Nanobody mutations against a Bacillota HPt domain

The site on this histidine-containing phosphotransfer (HPt) domain from Bacillota posed a problem of mixed chemistry. Its helices presented nonpolar side chains among serines, histidines, glutamates and lysines, so a binder had to cover greasy surface without stranding polar groups or pairing like charges.

Target sequence: MGLIENVFFLDTEAGLAYCGDDEELYGEILEEYVEANHLEKLEKLFVEKNWPDYQINIHAVKSSSKTIGAFELYEHAMALERACKDSDTEYILLNHADVMEEYRHMVSNIKEALSED

Starting nanobody (VHH): QVQLVESGGGLVQAGGSLRLSCAASGRTILIDATGWFRQAPGKEREFVAVVYWFEGDTDYAHSVKGRFTISRDNAKNTVYLQMNSLKPEDTAVYYCAVLSIFDGSYEWDYWGQGTQVTVSS

A model of the two together, with the target as the first chain:
């Protein structure tokens, strides 16, 4: 079973387009997505209420998620990034947990898909 | 994984203009943001301008705002810095740098070799 079939939860057409339709490169980008996992750092920064560093880390989640075709997570990360820029800490406090759970599942699902290829 | 080459530097009179180019090659899919920095002799490197890949947002150091414009040409993987109304204090080696889509730190991942800008009075 091919990698593309294993990552059915991604918009792989978009992800491949960003990679110039290079499936090997797309796979490498997915591996880096899993390795670069910002979840632990974001949880720590949330507890510390360090919004400047949180903004930088959630920006990385936003950009990398769009690149691989994870558009729902991209949109949710973008909303958290915007909240940081607008100093809307109430939005961050309300939505952080749900977005982190979504991110955790995304990383886990990609990791599983890569191991089956 | 990303190689950057600056060009366009040179000697110019105060009040003049220059356009710098930063050409990227290699794994350019990694690029989230491209920034310009400068370092004058005996001084620490300082931020000048940045442009972000997906949203196209830009930001500038206060000292250059209104005089410098950062722009990009995605088809050529090239970012430009248009420098107008140049002053002697703009004299420096100008570097471009790239921030990776995966980087969650303040440190820029890839740097060019630099191009000299000299503004004579």
């Amino acid at each position: 079973m091919g990698l593309i079939e294993n990552v059915f939860f991604l918009d792989t057409e978009a992800g491949l387009a960003y990679c110039g339709d290079d499936e090997e490169l797309y796979g490498e980008i997915l591996e880096e997505y899993v390795e670069a996992n910002h979840l632990e750092k974001l949880e720590k920064l949330f507890v510390e209420k360090n919004w400047p560093d949180y903004q930088i880390n959630i920006h990385a989640v936003k950009s990398s998620s769009k690149t691989i075709g994870a558009f729902e997570l991209y949109e949710h990360a973008m909303a958290l990034e915007r909240a940081c820029k607008d100093s809307d800490t109430e939005y961050i406090l309300l939505n952080h947990a749900d977005v982190m759970e979504e991110y955790r599942h995304m990383v886990s699902n990609i990791k599983e898909a890569l191991s089956e290829d | 994984q990303v190689q950057l080459v600056e060009s366009g530097g040179g000697l110019v009179q105060a009040g003049g203009s220059l356009r710098l180019s930063c050409a990227a090659s290699g794994r350019t899919i990694l690029i989230d943001a491209t920034g310009w920095f400068r370092q004058a002799p005996g001084k620490e490197r300082e931020f000048v301008a940045v442009v972000y890949w997906f949203e196209g947002d830009t930001d500038y150091a206060h000292s250059v705002k209104g005089r410098f414009t950062i722009s990009r040409d995605n088809a050529k993987n090239t970012v430009y810095l248009q420098m107008n109304s140049l002053k002697p204090e703009d004299t420096a080696v100008y570097y471009c740098a790239v921030l990776s889509i995966f980087d969650g730190s303040y440190e820029w991942d890839y740097w060019g070799q630099g191009t000299q800008v000299t503004v004579s009075s």

All structures and effects on binding came from computational prediction, and none was measured. Residues are numbered sequentially along each chain, without an antibody scheme. Each mutant was made from the running best, initially the starting nanobody, and compared with it.

Mutant 1. The mutation was phenylalanine 102 to isoleucine, in CDR3. The ring had lain against target Glu32, Tyr33, Ala36 and Ser64, with the backbone hydrogen-bonded to target His38. Predicted affinity fell steeply. The complex could not be placed reliably, perhaps because a short, branched side chain could not fill the ring's space.

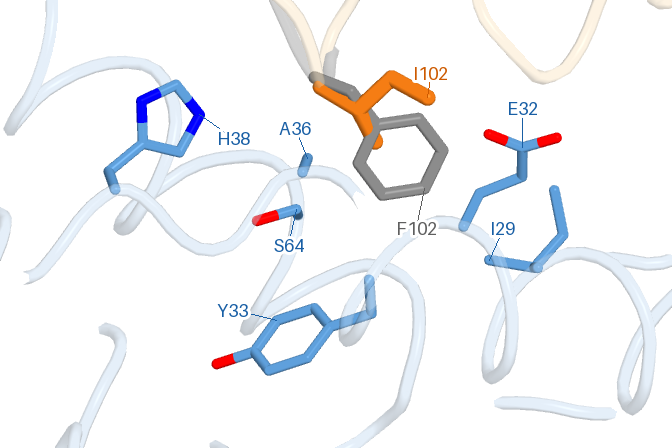
Phenylalanine 102 to isoleucine near Glu32, Tyr33, Ala36 and Ser64, with the old side chain gray, the new one orange and target residues blue. Throughout, dashed lines are the polar contacts of just the one model drawn; the discussion ignores those that don't recur across predictions.

Mutant 2. CDR3 glycine 104, whose backbone hydrogen-bonded to target Lys41 and Asn57, was changed to asparagine. This was a weaker predicted hit than the running best. Its binding mode was uncertain; a side chain may have crowded the backbone's close approach.

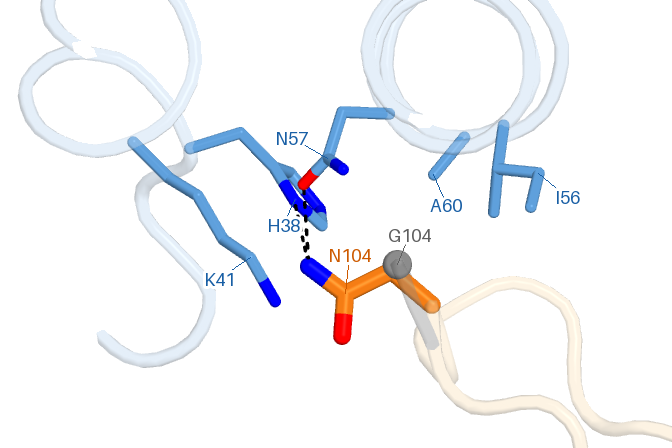
Glycine 104 to asparagine, near target Lys41 and Asn57.

Mutant 3. CDR1 aspartate 32, which hydrogen-bonded to target His59 and Ser63, was changed to leucine. The modelled interface became much weaker. No dependable pose emerged, probably because leucine, though similar in size, could not accept those hydrogen bonds.

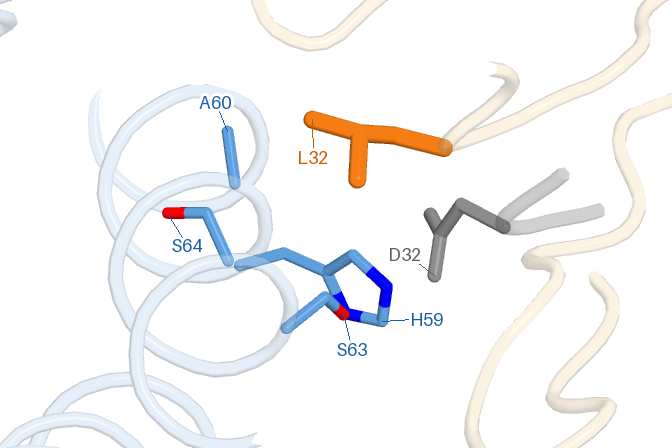
Aspartate 32 to leucine, near target His59 and Ser63.

Mutant 4. CDR2 glutamate 55 was changed to arginine. It had formed a salt bridge with target Lys62 and a hydrogen bond with target Tyr74. Computed affinity dropped sharply. The pose was unresolved, and the likely cause was a positive charge facing the lysine.

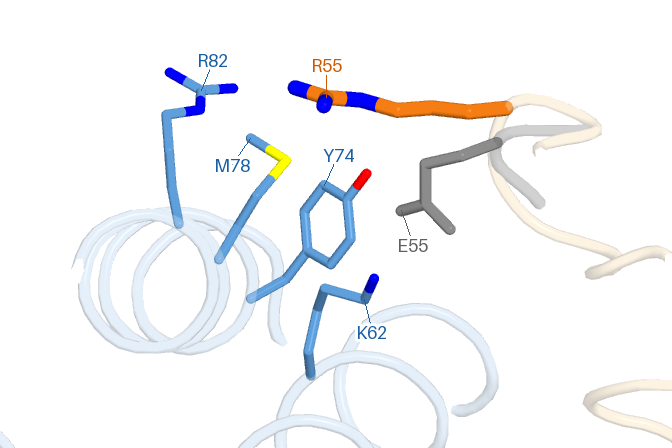
Glutamate 55 to arginine, laid onto the earlier design's pose, near target Lys62, Tyr74 and Arg82.

Mutant 5. CDR3 tyrosine 106, resting on target Ile56, was changed to phenylalanine. The result was a comparable predicted hit, and tyrosine stayed. Phenylalanine kept the contact, suggesting that the hydroxyl contributed little.

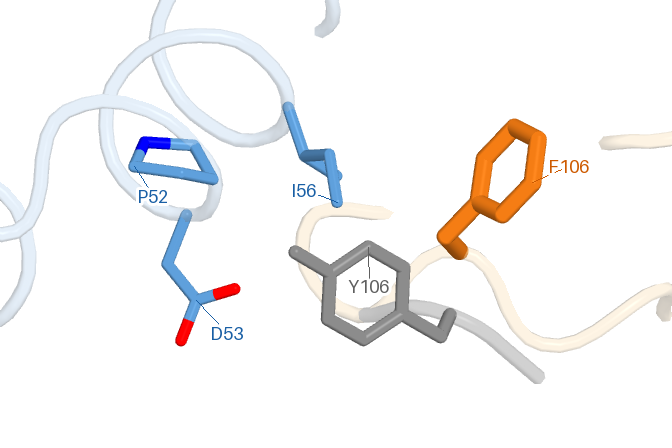
Tyrosine 106 to phenylalanine, near target Pro52, Asp53 and Ile56.

Mutant 6. The same tyrosine 106, against target Ile56, was changed to proline. The modelled interface became stronger, and this mutant became the running best. Proline still met Ile56, while binder Phe102 additionally reached target Ile29. The loop may have settled differently without the aromatic ring.

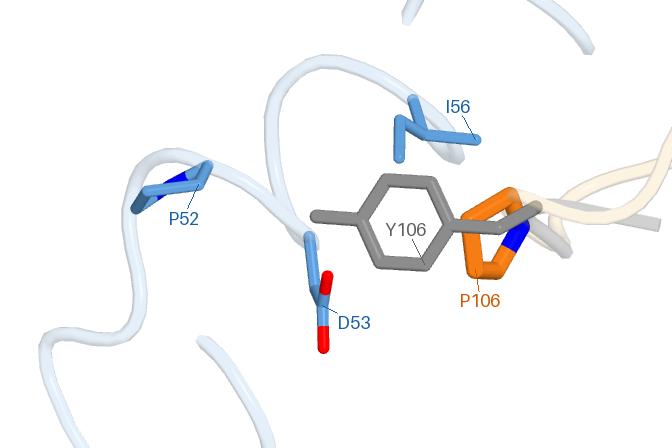
Tyrosine 106 to proline, near target Pro52, Asp53 and Ile56.

Mutant 7. CDR2 tryptophan 53, which had no consistent target contact, was changed to arginine. Predicted affinity climbed sharply, and the mutation was carried forward. Arginine only grazed target Tyr18, and binder Ile29 picked up target Leu25. These contacts hardly explained so large a gain; attraction to the acidic target may have contributed.

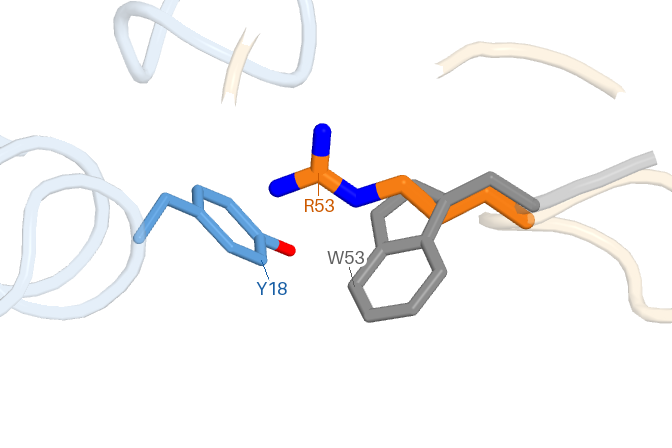
Tryptophan 53 to arginine, near target Tyr18.

Mutant 8. Arginine 53, lightly touching target Tyr18, was changed to threonine. This was a far weaker predicted hit than the running best. Threonine made no lasting contact, and binder Ile29 lost target Leu25. Arginine's charge or reach therefore seemed to matter, beyond the mere removal of tryptophan.

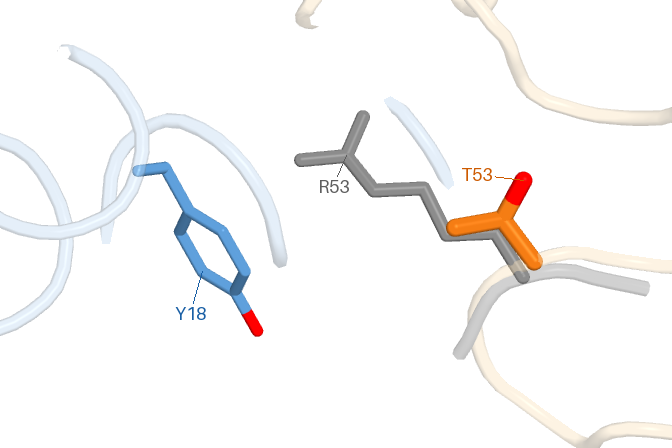
Arginine 53 to threonine, near target Tyr18.

Mutant 9. Proline 106, against target Ile56, was changed to arginine. The modelled interface became neither stronger nor weaker, and proline stayed. Arginine also lay on Ile56, although binder Asp32 lost its packing against target His59 and binder Phe102 lost target Ile29. Proline's rigidity and those contacts were apparently dispensable.

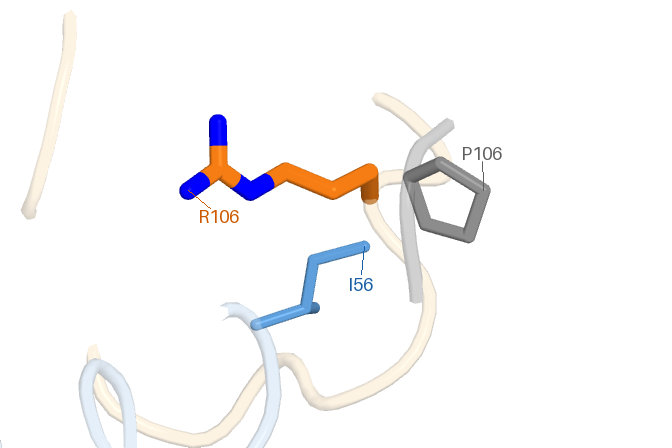
Proline 106 to arginine, near target Ile56.

Mutant 10. CDR1 isoleucine 29 was changed to leucine, and CDR3 aspartate 103 to serine. The isoleucine had nestled among target Tyr18, Cys19, Leu25, Ile29 and Thr67, while the aspartate skimmed target Ile56 and Ala60. Predicted affinity declined. Leucine retained only Cys19 and Leu25, serine remained marginal, and binder Phe102 lost target Ile29. Leucine's different branching may have fitted poorly, but neither mutation was tested alone.

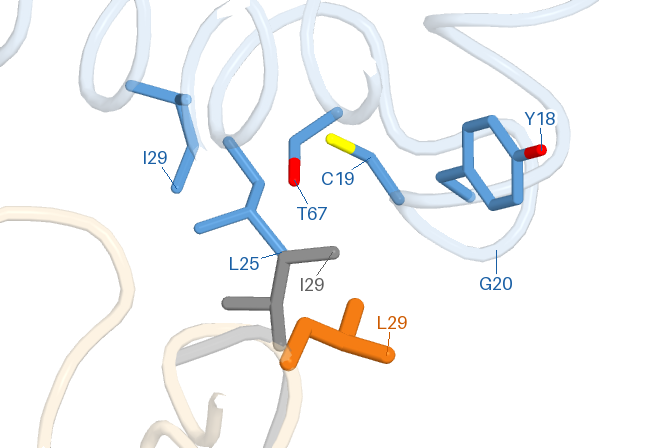
Isoleucine 29 to leucine, near target Tyr18, Cys19, Leu25, Ile29 and Thr67.

Mutant 11. Isoleucine 29 was changed to glutamate, and phenylalanine 102 to leucine. Both had touched target Ile29 from their respective patches. The pair gave a much weaker predicted hit. Glutamate touched only target Leu25; leucine kept target Glu32, Ala36 and the backbone bond to His38, but lost Ile29, Tyr33 and Ser64. A charge on nonpolar surface and a missing ring could each have been costly.

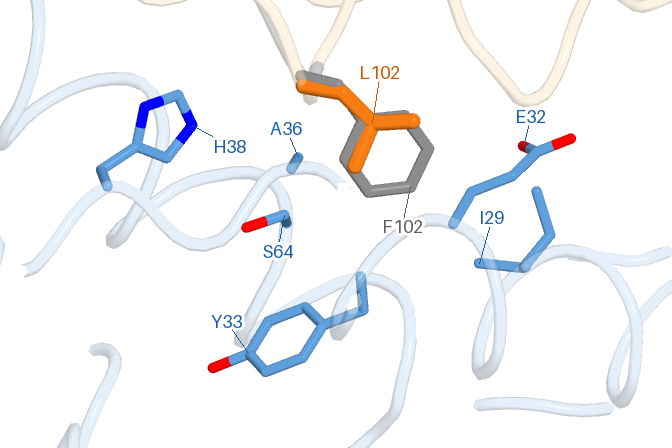
Phenylalanine 102 to leucine, near target Ile29, Glu32, Tyr33, Ala36 and Ser64.

Mutant 12. Glutamate 55 was changed to aspartate, and glycine 104 to phenylalanine. The glutamate had engaged target Lys62 and Tyr74, and the glycine backbone target Asn57. The modelled interface became far weaker. Aspartate kept the salt bridge but lost Tyr74. Phenylalanine gave up Asn57 and lay on target Ile56, which binder Pro106 lost. Shorter reach, added bulk or both may have been responsible.

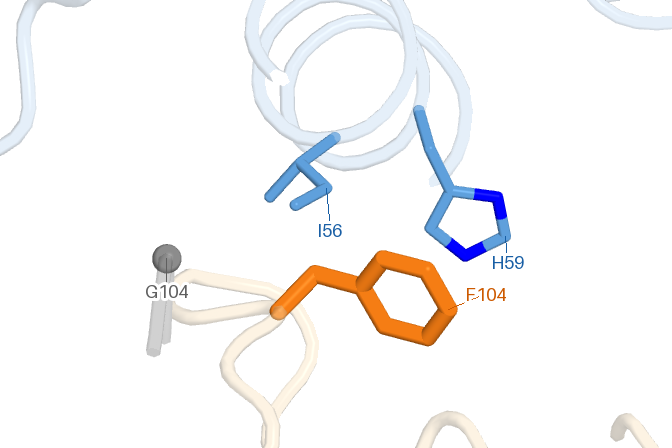
Glycine 104 to phenylalanine, with the old binder laid onto the new pose, near target Ile56 and His59.

Mutant 13. CDR3 leucine 99, with no persistent target contact, was changed to lysine. Computed affinity rose, making this the running best. Lysine made no persistent contact either, so the contacts left the gain unexplained. Loop shape or overall charge may have played a part.

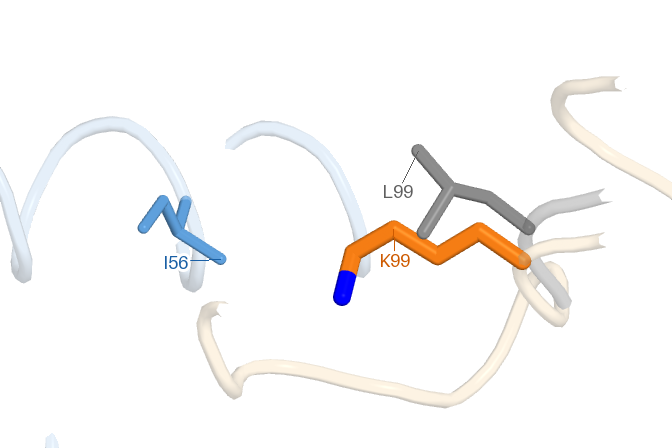
Leucine 99 to lysine, shown with target Ile56.

Mutant 14. CDR3 serine 105, which brushed target Ile56, was changed to glutamate. The predicted hit was comparable to the running best, and serine stayed. Glutamate formed a salt bridge with target Lys41, and the binder's Gly104 backbone also bonded to that lysine. The cost of shedding water may have offset the new pairing.

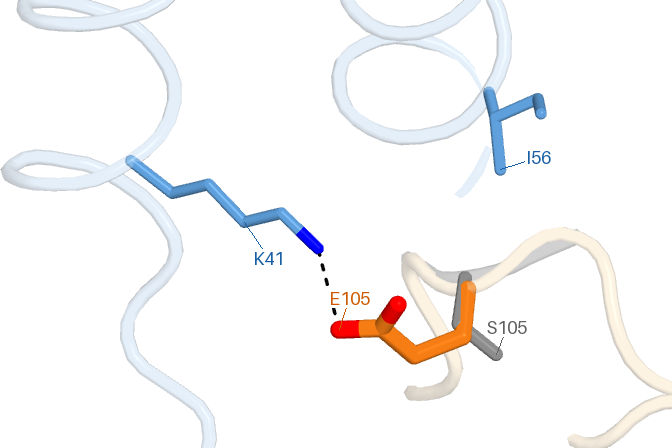
Serine 105 to glutamate, near target Lys41 and Ile56.

Mutant 15. Arginine 53, at the edge of target Tyr18, was changed to phenylalanine. The modelled interface became weaker. The ring found no stable contact. Like tryptophan and threonine it was uncharged, consistent with a preference for positive charge here.

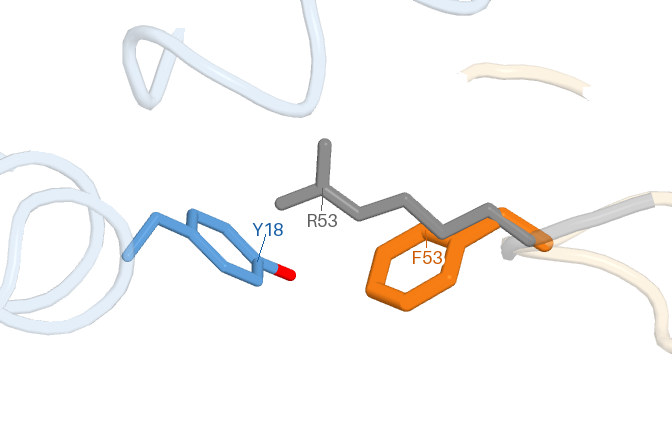
Arginine 53 to phenylalanine, near target Tyr18.

Mutant 16. CDR1 leucine 30 was changed to tryptophan, and phenylalanine 102 to serine. The leucine had grazed target Ile29 and Glu32, and the ring had spanned these and Tyr33, Ala36 and Ser64. Predicted affinity plunged. Tryptophan lay on target Glu28, Ile29 and Glu32, while serine hydrogen-bonded to Glu32 and kept the backbone bond to His38. Binder Arg27 lost its salt bridge to target Glu32, and binder Ile29 and Ile101 lost some packing. Removing the ring probably hurt, as in mutant 1, though tryptophan's share was unknown.

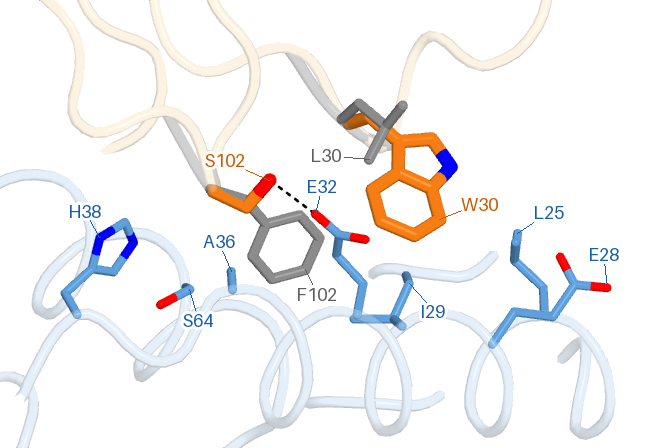
Phenylalanine 102 to serine and leucine 30 to tryptophan, near target Glu28, Ile29, Glu32 and Ala36.

Mutant 17. CDR3 isoleucine 101, lying over target Ser63, Ser64 and Thr67, was changed to valine. This was a comparable predicted hit, and the running best stood. Valine kept the serines but lost Thr67; binder Glu55 gained packing against target Lys62, and binder Ile29 lost target Leu25. The extra carbon seemed to add little.

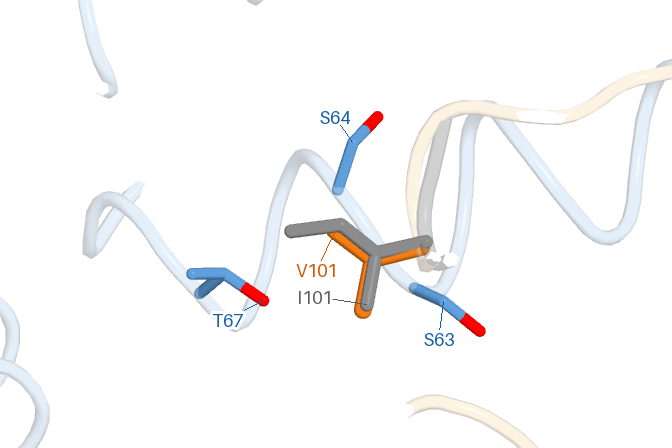
Isoleucine 101 to valine, near target Ser63, Ser64 and Thr67.

Mutant 18. The mutations were isoleucine 29 to valine and isoleucine 101 to valine. The former residue had occupied the patch around target Cys19, the latter had covered target Ser63 and Ser64, and both had touched target Thr67. The modelled interface became stronger, and both were carried forward. Each valine lost Thr67 but kept its other partners. Since Val101 alone had been neutral, the gain probably came from Val29 or from the combination, perhaps through an easier fit.

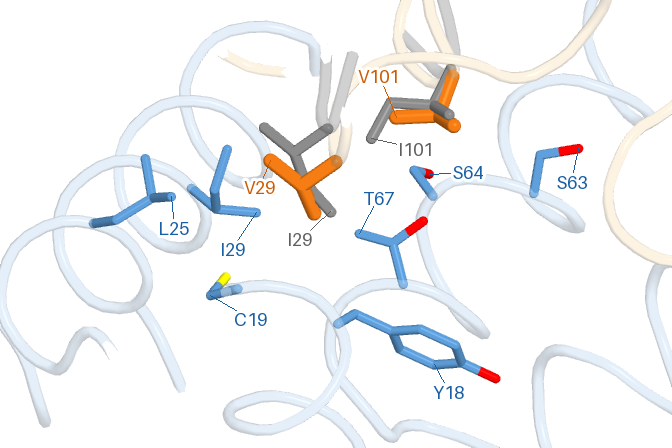
Isoleucine 29 to valine and isoleucine 101 to valine, near target Tyr18, Cys19, Leu25, Ser63 and Thr67.

Mutant 19. CDR1 arginine 27, by then paired with target Glu28, was changed to lysine. Predicted affinity was preserved, and arginine stayed. Lysine kept the salt bridge and also touched target Leu25, suggesting that either positive side chain served.

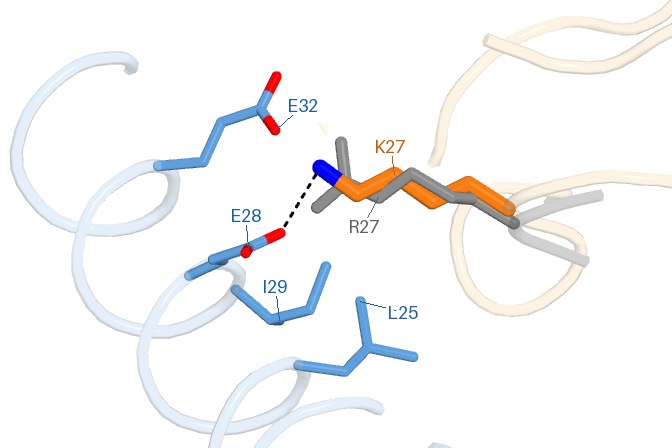
Arginine 27 to lysine, near target Leu25, Glu28 and Glu32.

The best design overall was mutant 18, which differed from the start by Val29, Arg53, Lys99, Val101 and Pro106. It had a confidently modelled interface and far stronger predicted binding than the starting nanobody.

Final sequence: QVQLVESGGGLVQAGGSLRLSCAASGRTVLIDATGWFRQAPGKEREFVAVVYRFEGDTDYAHSVKGRFTISRDNAKNTVYLQMNSLKPEDTAVYYCAVKSVFDGSPEWDYWGQGTQVTVSS

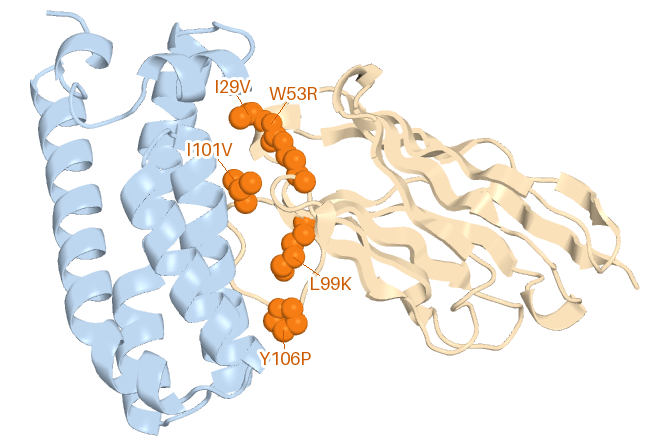
The whole final complex, with the target pale blue, the binder pale orange and side chains that differ from the start as orange spheres.

The predictions favored an aromatic ring at binder position 102, against target Ile29, Glu32, Tyr33, Ala36 and Ser64, and glycine at 104, with its backbone bonded to target Asn57. They favored binder Asp32 for hydrogen bonds to target His59 and Ser63, and binder Glu55 for target Lys62 and Tyr74. Compact, beta-branched nonpolar residues suited binder position 29, beside target Tyr18, Cys19 and Leu25, and position 101, over target Ser63 and Ser64. Binder Tyr52, Phe54 and Asp57 also made contacts but were never varied.

Around this core, the predictions favored Arg53 and Lys99 despite little or no direct contact, accepted arginine or lysine at 27, and preferred proline or arginine to an aromatic ring at 106. They disfavored leucine at 32, charge reversal at 55, uncharged residues at 53, added bulk at 104 and every design that lost the ring at 102.